# A nanobody on the helical surface of a TPR-like protein

The surface covered by this nanobody ran across several helices of a TPR-like protein from Pleosporomycetidae. Asparagines were interspersed there with isoleucine and leucine side chains and with charged residues, mostly lysines and arginines.

Target sequence: MYQRALQGKEKAGVPEHSILKELNNLGILYKNLGRLNEAEKMYQRALQGYEKAWGPEHTSTLNTVNNLGLLYADLGRHNEAEKMYHRALNGFEKRLGYEHERCRRLRRVLAALERSL

Starting nanobody: QVQLVESGGGSVQAGGSLRLSCAASGSTFRINTYGWFRQAPGKEREGVAALDANDGSTYYADSVKGRFTVSLDNAKNTVYLQMNSLKPEDTALYYCAASDTFNDDYLPESFYRYWGQGTQVTVSA

Predicted starting complex, target first:
């Protein structure tokens, strides 16, 4: 149902923020269900759309990048997780400042990933 | 590795107030969103309030706006739900939940990875 509604919006040529949010939301849902490959597909489609529509450093783009990092960490794909986390961190540091709580938490996530290696 | 423990449930008469607490422990730096959910007998669990731990933004279901307030004490890793002007319809098992992902929609329960065991709130007519 949710996926079919999303596909219907795409067919109708509705290029809007709600479609990209639905893709990101599906990614989260699949990740929490343990359907990690499906989650990756959804996040990558959302990321591609956000980059094109809003640019590589828009908050929505960076949120999806961050979510991909979390997914890759769950998959054990640590190099890919680290790349995503660094991209998100660099973008949020520019937007919010180095000491912003979002950035401090992400640095702690990166440190935790390094310790698990 | 996040654990959530709710407290503060109980019985009150309509018009009364209760404050629920949710103490988070473990890798709490991973939590980006806290949510409060409730499940009334015979109904599906529904989101009532949420808080973004990064910037303090709050979100509410229409049924509780103006009556419920969510807040966070970062130092204690404890999130609160202040419930005022309670109605019999608010009777439910209330759950604290937490998410490690980033999303603009905060109330769907499918976005939350970590859950408490719930605390009962009963509101008498």
């Amino acid at each position: 149902m949710y996926q079919r509604a999303l596909q219907g919006k795409e067919k109708a040529g509705v290029p809007e923020h709600s479609i990209l949010k639905e893709l990101n939301n599906l990614g989260i849902l699949y990740k929490n269900l343990g359907r990690l490959n499906e989650a990756e597909k959804m996040y990558q489609r959302a990321l591609q759309g956000y980059e094109k529509a809003w640019g590589p450093e828009h908050t929505s783009t960076l949120n999806t990048v961050n979510n991909l990092g979390l997914l890759y960490a769950d998959l054990g794909r640590h190099n890919e997780a680290e790349k995503m986390y660094h991209r998100a961190l660099n973008g949020f540091e520019k937007r919010l400042g180095y000491e912003h709580e979002r950035c401090r938490r992400l640095r702690r996530v990166l440190a935790a990933l390094e310790r698990s290696l | 590795q996040v654990q959530l423990v709710e407290s503060g449930g109980g019985s009150v008469q309509a018009g009364g107030s209760l404050r629920l607490s949710c103490a988070a422990s473990g890798s709490t730096f991973r939590i980006n969103t806290y949510g409060w959910f409730r499940q009334a007998p015979g109904k599906e669990r529904e989101g009532v309030a949420a808080l973004d731990a990064n910037d303090g933004s709050t979100y509410y279901a229409d049924s509780v706006k103006g009556r419920f307030t969510v807040s966070l004490d970062n130092a204690k890793n404890t999130v609160y739900l202040q419930m005022n002007s309670l109605k019999p319809e608010d009777t439910a098992l209330y759950y604290c939940a937490a998410s490690d992902t980033f999303n603009d929609d905060y109330l769907p329960e499918s976005f939350y990875r970590y859950w408490g065991q719930g605390t009962q709130v009963t509101v008498s007519a």

Residues are numbered sequentially along each chain, without an antibody numbering scheme. Every structure and binding outcome here was computed, and none was measured in an assay.

At the start, the binder's CDR3 loop made most of the contacts, lying against target Ile28 and the surrounding asparagines. The CDR1 backbone hydrogen-bonded to target Arg105, and CDR2 touched target Arg102. Each step was made on, and compared with, the best design so far, called the parent.

## CDR3 against target Ile28 and the asparagines

Step 1. The binder bearing T101Q was predicted to outperform the parent. Binder Thr101 had simply rested against target Ile28. The longer glutamine kept that contact, reached target Lys31, and hydrogen-bonded to the target's Asn32, Tyr43 and Ile28 backbone. An amide can both donate and accept hydrogen bonds, which probably suited this polar rim. Although binder Phe29 lost its packing in CDR1, the variant became the parent.

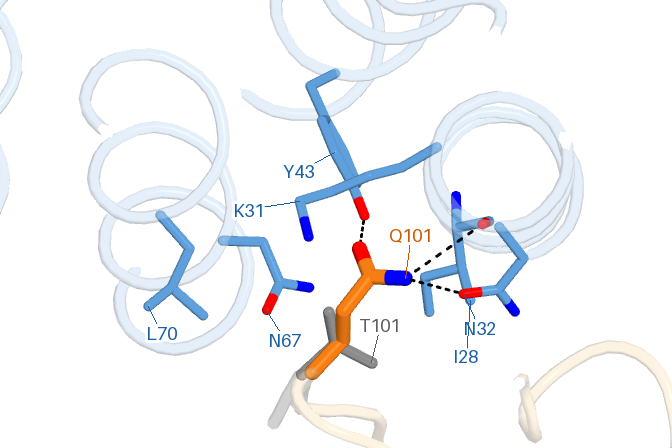
T101Q, with the old side chain in gray, the new one in orange, and target residues including Ile28, Lys31, Asn32 and Tyr43 in blue. In every panel, a dashed line is a polar contact in that particular model; the discussion ignores those that don't recur across predictions.

Step 2. With F102G in the binder, affinity was expected to fall. Binder Phe102 had lain against target Asn63, Asn66, Leu70 and Arg102. Glycine kept the backbone hydrogen bond to target Asn67 and added one to Asn24, but had no side chain to fill the space. Backbone bonding apparently could not replace that packing, and glycine may also have loosened the loop. Phenylalanine stayed.

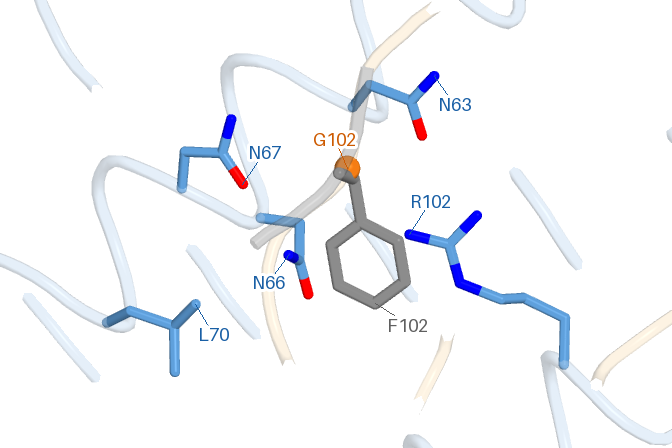
F102G beside target Asn63, Asn66, Asn67, Leu70 and Arg102.

Step 3. In the model, D100W left the binder about as sticky toward the target as before. Binder Asp100 had formed a salt bridge with target Lys31 while sitting near the like charge of target Asp74. Tryptophan gave up both and only grazed target Leu70. Losing an attraction and a repulsion together may have evened out, and the parent was kept.

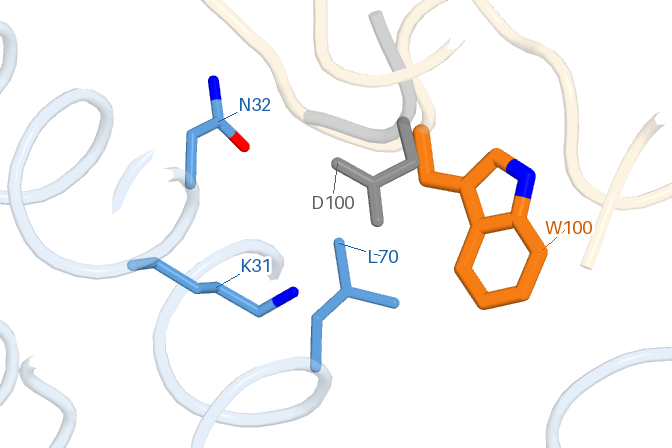
D100W near target Lys31, Asn32 and Leu70.

Step 4. Q101S, F102L and F111L, checked together in silico, looked like an upgrade. Binder Ser101 lost the glutamine's hydrogen bonds but still touched target Ile28. Binder Leu102 retained most of the phenylalanine's contacts, exchanging target Leu70 for Phe92. Binder Leu111 lay against target Asn25 and Ile28, without the earlier backbone bond to Asn32.

Elsewhere, binder Asp52 gained a salt bridge to target Arg102, and binder Phe29 returned to target Arg108 and Val109. The smaller side chains may have let the whole nanobody settle better, though no single substitution could be credited. All three were carried forward.

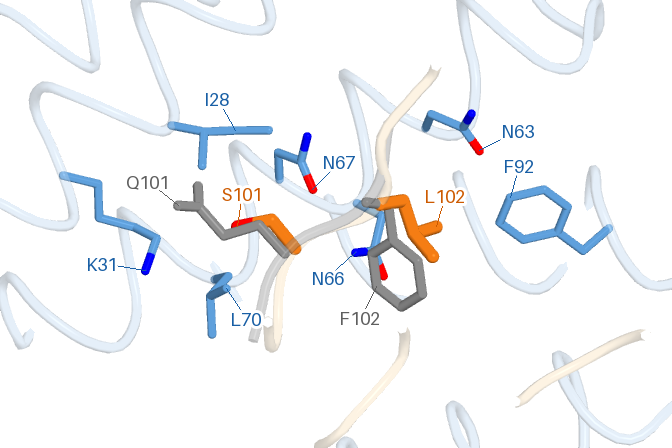
F102L and Q101S among target Ile28, Asn63, Asn66, Asn67 and Phe92.

Step 5. Given L102V, the model expected essentially unaltered binding. Valine kept the leucine's contacts with target Asn63 and Asn66 and the backbone bond to Asn67, but fell short of Phe92 and Arg102. Taken with the glycine result, this suggested that filling the space by the asparagines mattered more than reaching beyond them. The parent retained Leu102.

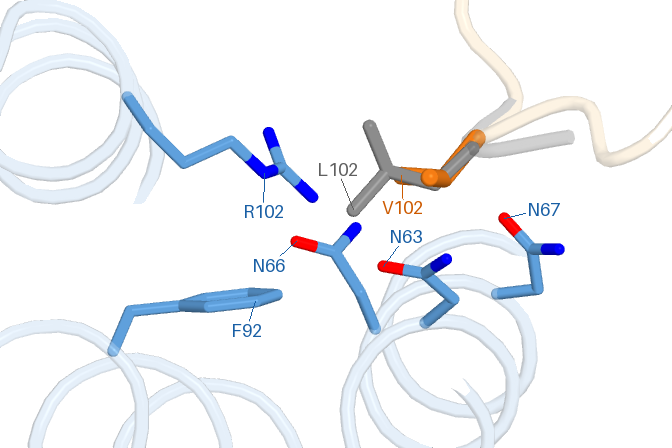
L102V with target Asn63, Asn66, Asn67, Phe92 and Arg102.

## The flanks around target Arg102 and Asn32

Step 6. Once D52N, L111F and Y112W were introduced, the binder was predicted to bind far more loosely. In CDR2, neutral Asn52 lost the salt bridge to target Arg102. In CDR3, Phe111 added contact with target Leu29 and a backbone bond to target Asn32, which binder Trp112 only brushed, as the tyrosine had. Binder Asp105 also lost its hydrogen bond to target Asn25. The missing charge and the bulkier ring at 112 were both plausible causes, but this step could not separate them. None of the three was kept.

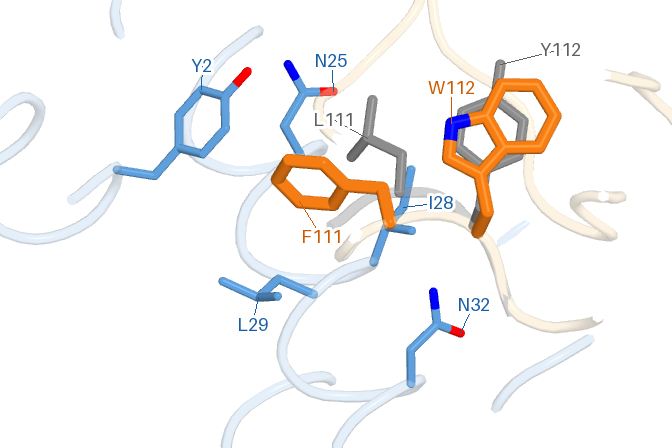
L111F and Y112W near target Tyr2, Asn25, Ile28, Leu29 and Asn32.

Step 7. The binder bearing D52Q underperformed the parent in the prediction. Where binder Asp52 had paired with target Arg102, glutamine found no lasting contact. This pointed to the negative charge as the useful feature, consistent with the earlier loss in the variant containing D52N. Aspartate remained.

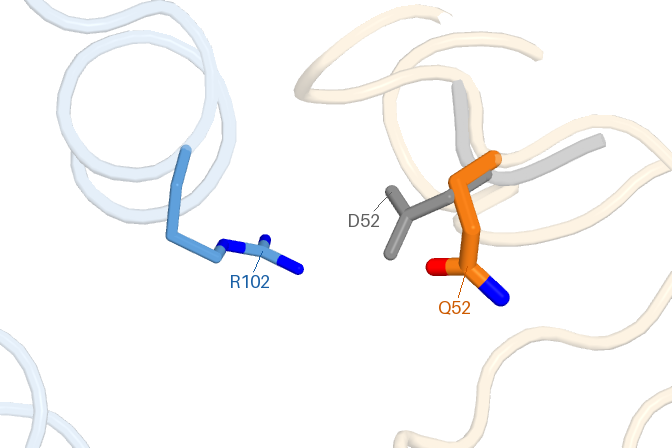
D52Q beside target Arg102.

Step 8. When the binder carried N54H, its computed affinity fell. In CDR2, Asn54 had touched only target Arg102. Histidine hydrogen-bonded to that arginine and also reached target Glu101 and Arg105. Meanwhile, binder Asp105 and Leu111 both lost contact with target Asn25, so accommodating the ring may have cost CDR3 some of its fit. The substitution was dropped.

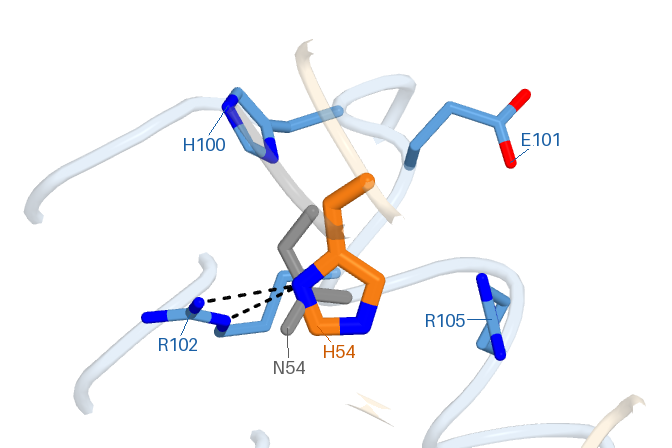
N54H with target His100, Glu101, Arg102 and Arg105.

Step 9. S110A rendered the modelled binder neither noticeably more nor less sticky. Like the serine, alanine at this CDR3 position sat against target Leu29 and bonded through its backbone to target Asn32. Neither interaction required a hydroxyl, which probably explained the tolerance. The parent was unchanged.

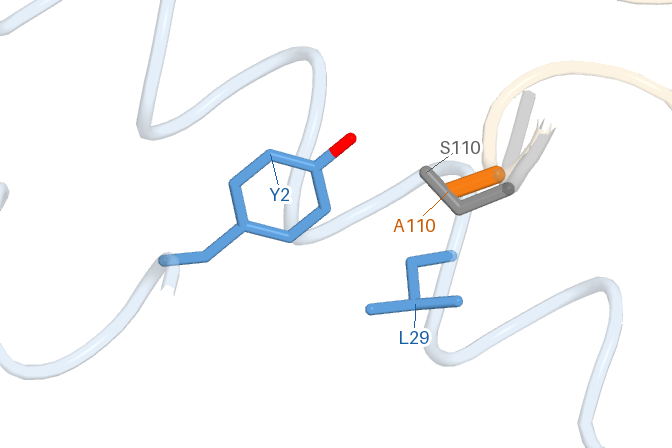
S110A near target Tyr2 and Leu29.

Step 10. Checked in silico, Y112L looked like a large downgrade. Both side chains made only glancing contact with target Asn32, so direct contacts did not explain the result. Nearby, binder Ser110 lost its hold on target Leu29 and Asn32, and binder Asp105 lost its bond to target Asn25. The tyrosine may have supported the shape of CDR3, an idea also compatible with the large loss in the variant containing Y112W. Tyr112 was retained.

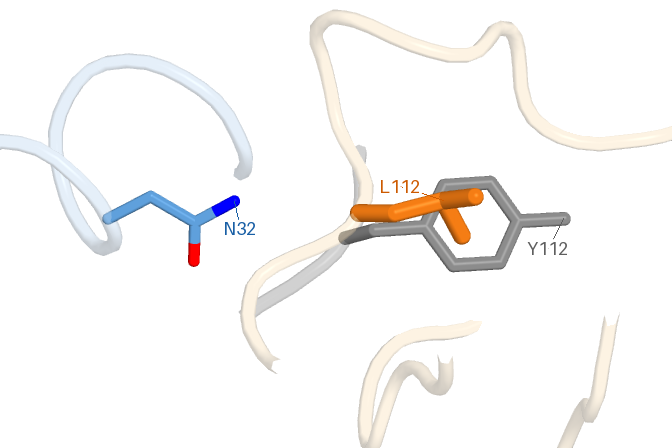
Y112L beside target Asn32.

Step 11. Given P108S, the model expected diminished binding. Binder Pro108 had no persistent target contact, whereas serine gained a hydrogen bond to target Tyr2. However, binder Asp105 lost its salt bridge to target Lys21 and its bond to Asn25, and the binder's framework Asn74 parted from target Arg105. Proline restricts the backbone, and that rigidity may have been worth more than the new bond. The proline stayed.

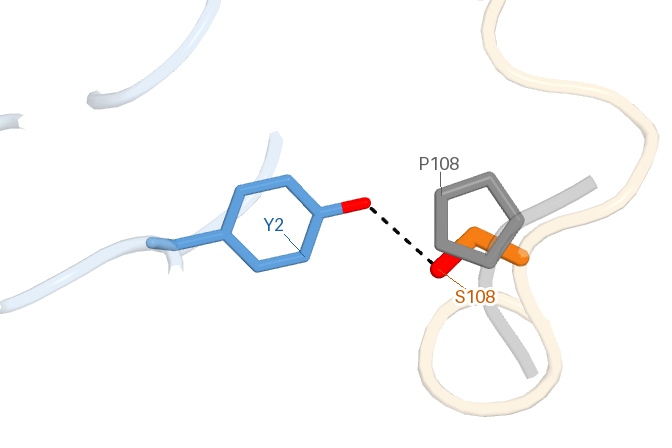
P108S beside target Tyr2.

Step 12. With A53Y in place, the binder was predicted to hold the target more loosely. In CDR2, Ala53 had scarcely reached target Glu101 and Arg105, and tyrosine pressed against both. Binder Asn74 lost its hydrogen bond to that arginine, while the backbone of binder Phe29 gained one. The ring perhaps disturbed a favorable arrangement around target Arg105, and it was not carried forward.

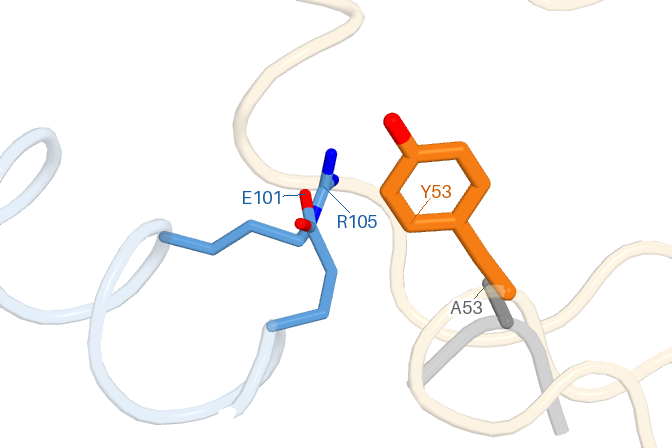
A53Y with target Glu101 and Arg105.

## CDR3 between target Asn25 and Leu70

Step 13. The binder bearing N103S was computed to outperform the parent. Binder Asn103 had leaned on target Ile28, whereas the shorter serine hydrogen-bonded to target Asn25. The backbone of neighboring binder Leu102 also gained a bond to target Asn24. A small hydroxyl side chain seemed to fit the loop more closely to these asparagines, and this variant became the parent.

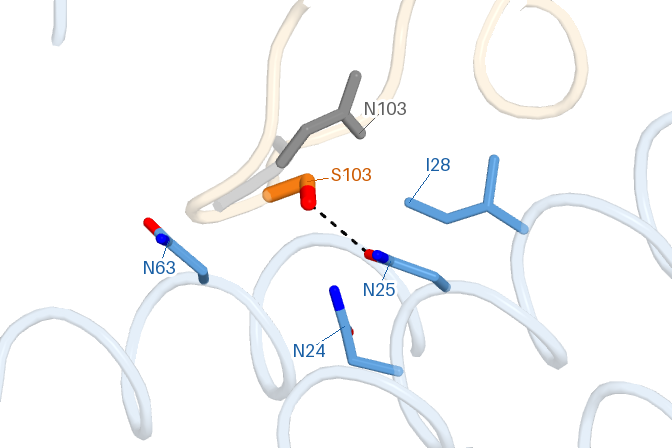
N103S among target Asn24, Asn25, Ile28 and Asn63.

Step 14. With the binder carrying F29L, L102F and S103A, affinity was expected to fall. Binder Leu29 lost the phenylalanine's packing against target Arg108, Val109 and Ala112, and binder Ala103 had no hydroxyl to offer target Asn25. Binder Phe102 kept the backbone bonds but lay against target Asn67 and Leu70 instead of Phe92. The salt bridge from binder Asp52 to target Arg102 also disappeared. Any of the substitutions could have contributed, and all were discarded.

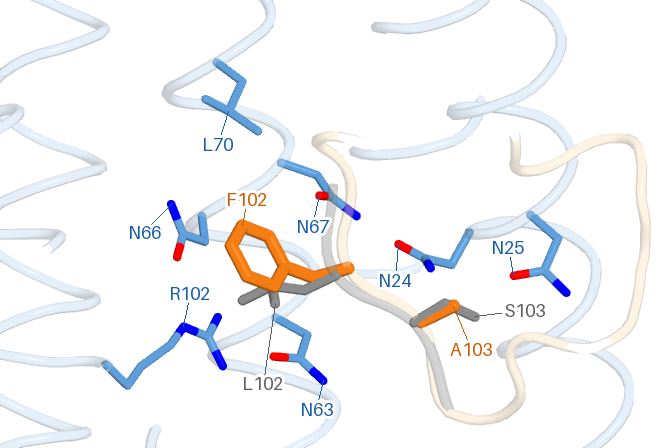
L102F and S103A among target Asn24, Asn25, Asn63, Asn67, Leu70 and Arg102.

Step 15. An in silico check of S101L indicated a large downgrade. Binder Ser101 had touched only target Ile28, and leucine extended to target Asn67 and Leu70 as well. Alongside this, binder Asp100 lost its salt bridge to target Lys31, binder Leu102 its backbone bond to target Asn24, and binder Leu111 its contact with target Asn25. Glutamine had been favorable here in an earlier parent, so size alone was an unlikely cause. More probably, a branched, nonpolar side chain wedged toward target Leu70 and shifted the loop. Serine was kept.

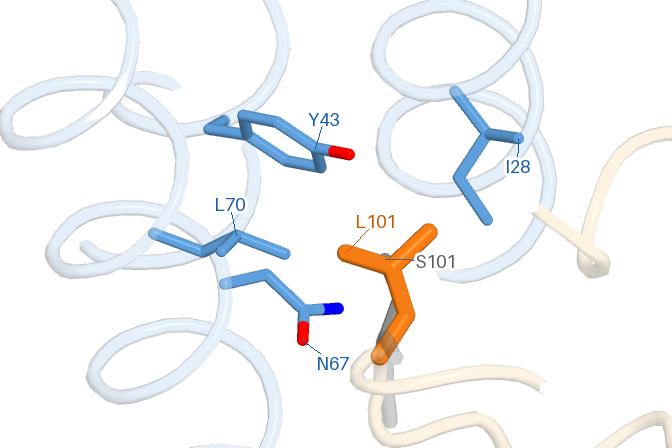
S101L with target Ile28, Tyr43, Asn67 and Leu70.

## The whole interface

The best design came from step 13 and differed from the start by T101S, F102L, N103S and F111L, all in CDR3. It was predicted to bind far better than the starting nanobody, and its interface was modelled with confidence.

Final nanobody: QVQLVESGGGSVQAGGSLRLSCAASGSTFRINTYGWFRQAPGKEREGVAALDANDGSTYYADSVKGRFTVSLDNAKNTVYLQMNSLKPEDTALYYCAASDSLSDDYLPESLYRYWGQGTQVTVSA

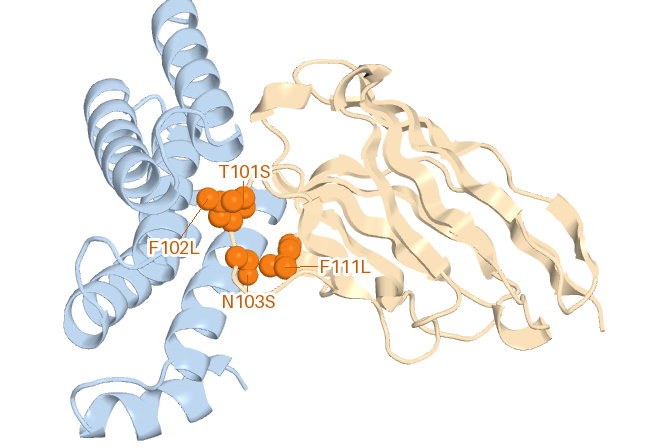
The final complex, with the target in pale blue, the binder in pale orange, and the side chains that differ from the start as orange spheres.

At the center of the interface, the predictions favored a CDR3 that fitted closely against the target's asparagines and Ile28. That meant a polar residue at binder position 101, a moderate hydrophobic side chain such as leucine or valine at 102, and serine at 103 to bond with target Asn25. Binder Leu111 belonged to the favored combination but was never tested alone. Binder positions 100 and 110 tolerated the substitutions tried.

Around that center, the favored design paired binder Asp52 with target Arg102, and binder Asp105 with target Lys21 and Asn25. Its CDR1 backbone held target Arg105, while its Phe29 covered target Arg108, Val109 and Ala112. The predictions also favored keeping binder Pro108 and Tyr112, probably for loop shape.

They argued against glycine at binder position 102, leucine at 101, a neutral amide at 52, and the rings tried at 53 and 54. Added contact at one position repeatedly came with weaker predicted binding when polar bonds elsewhere were lost.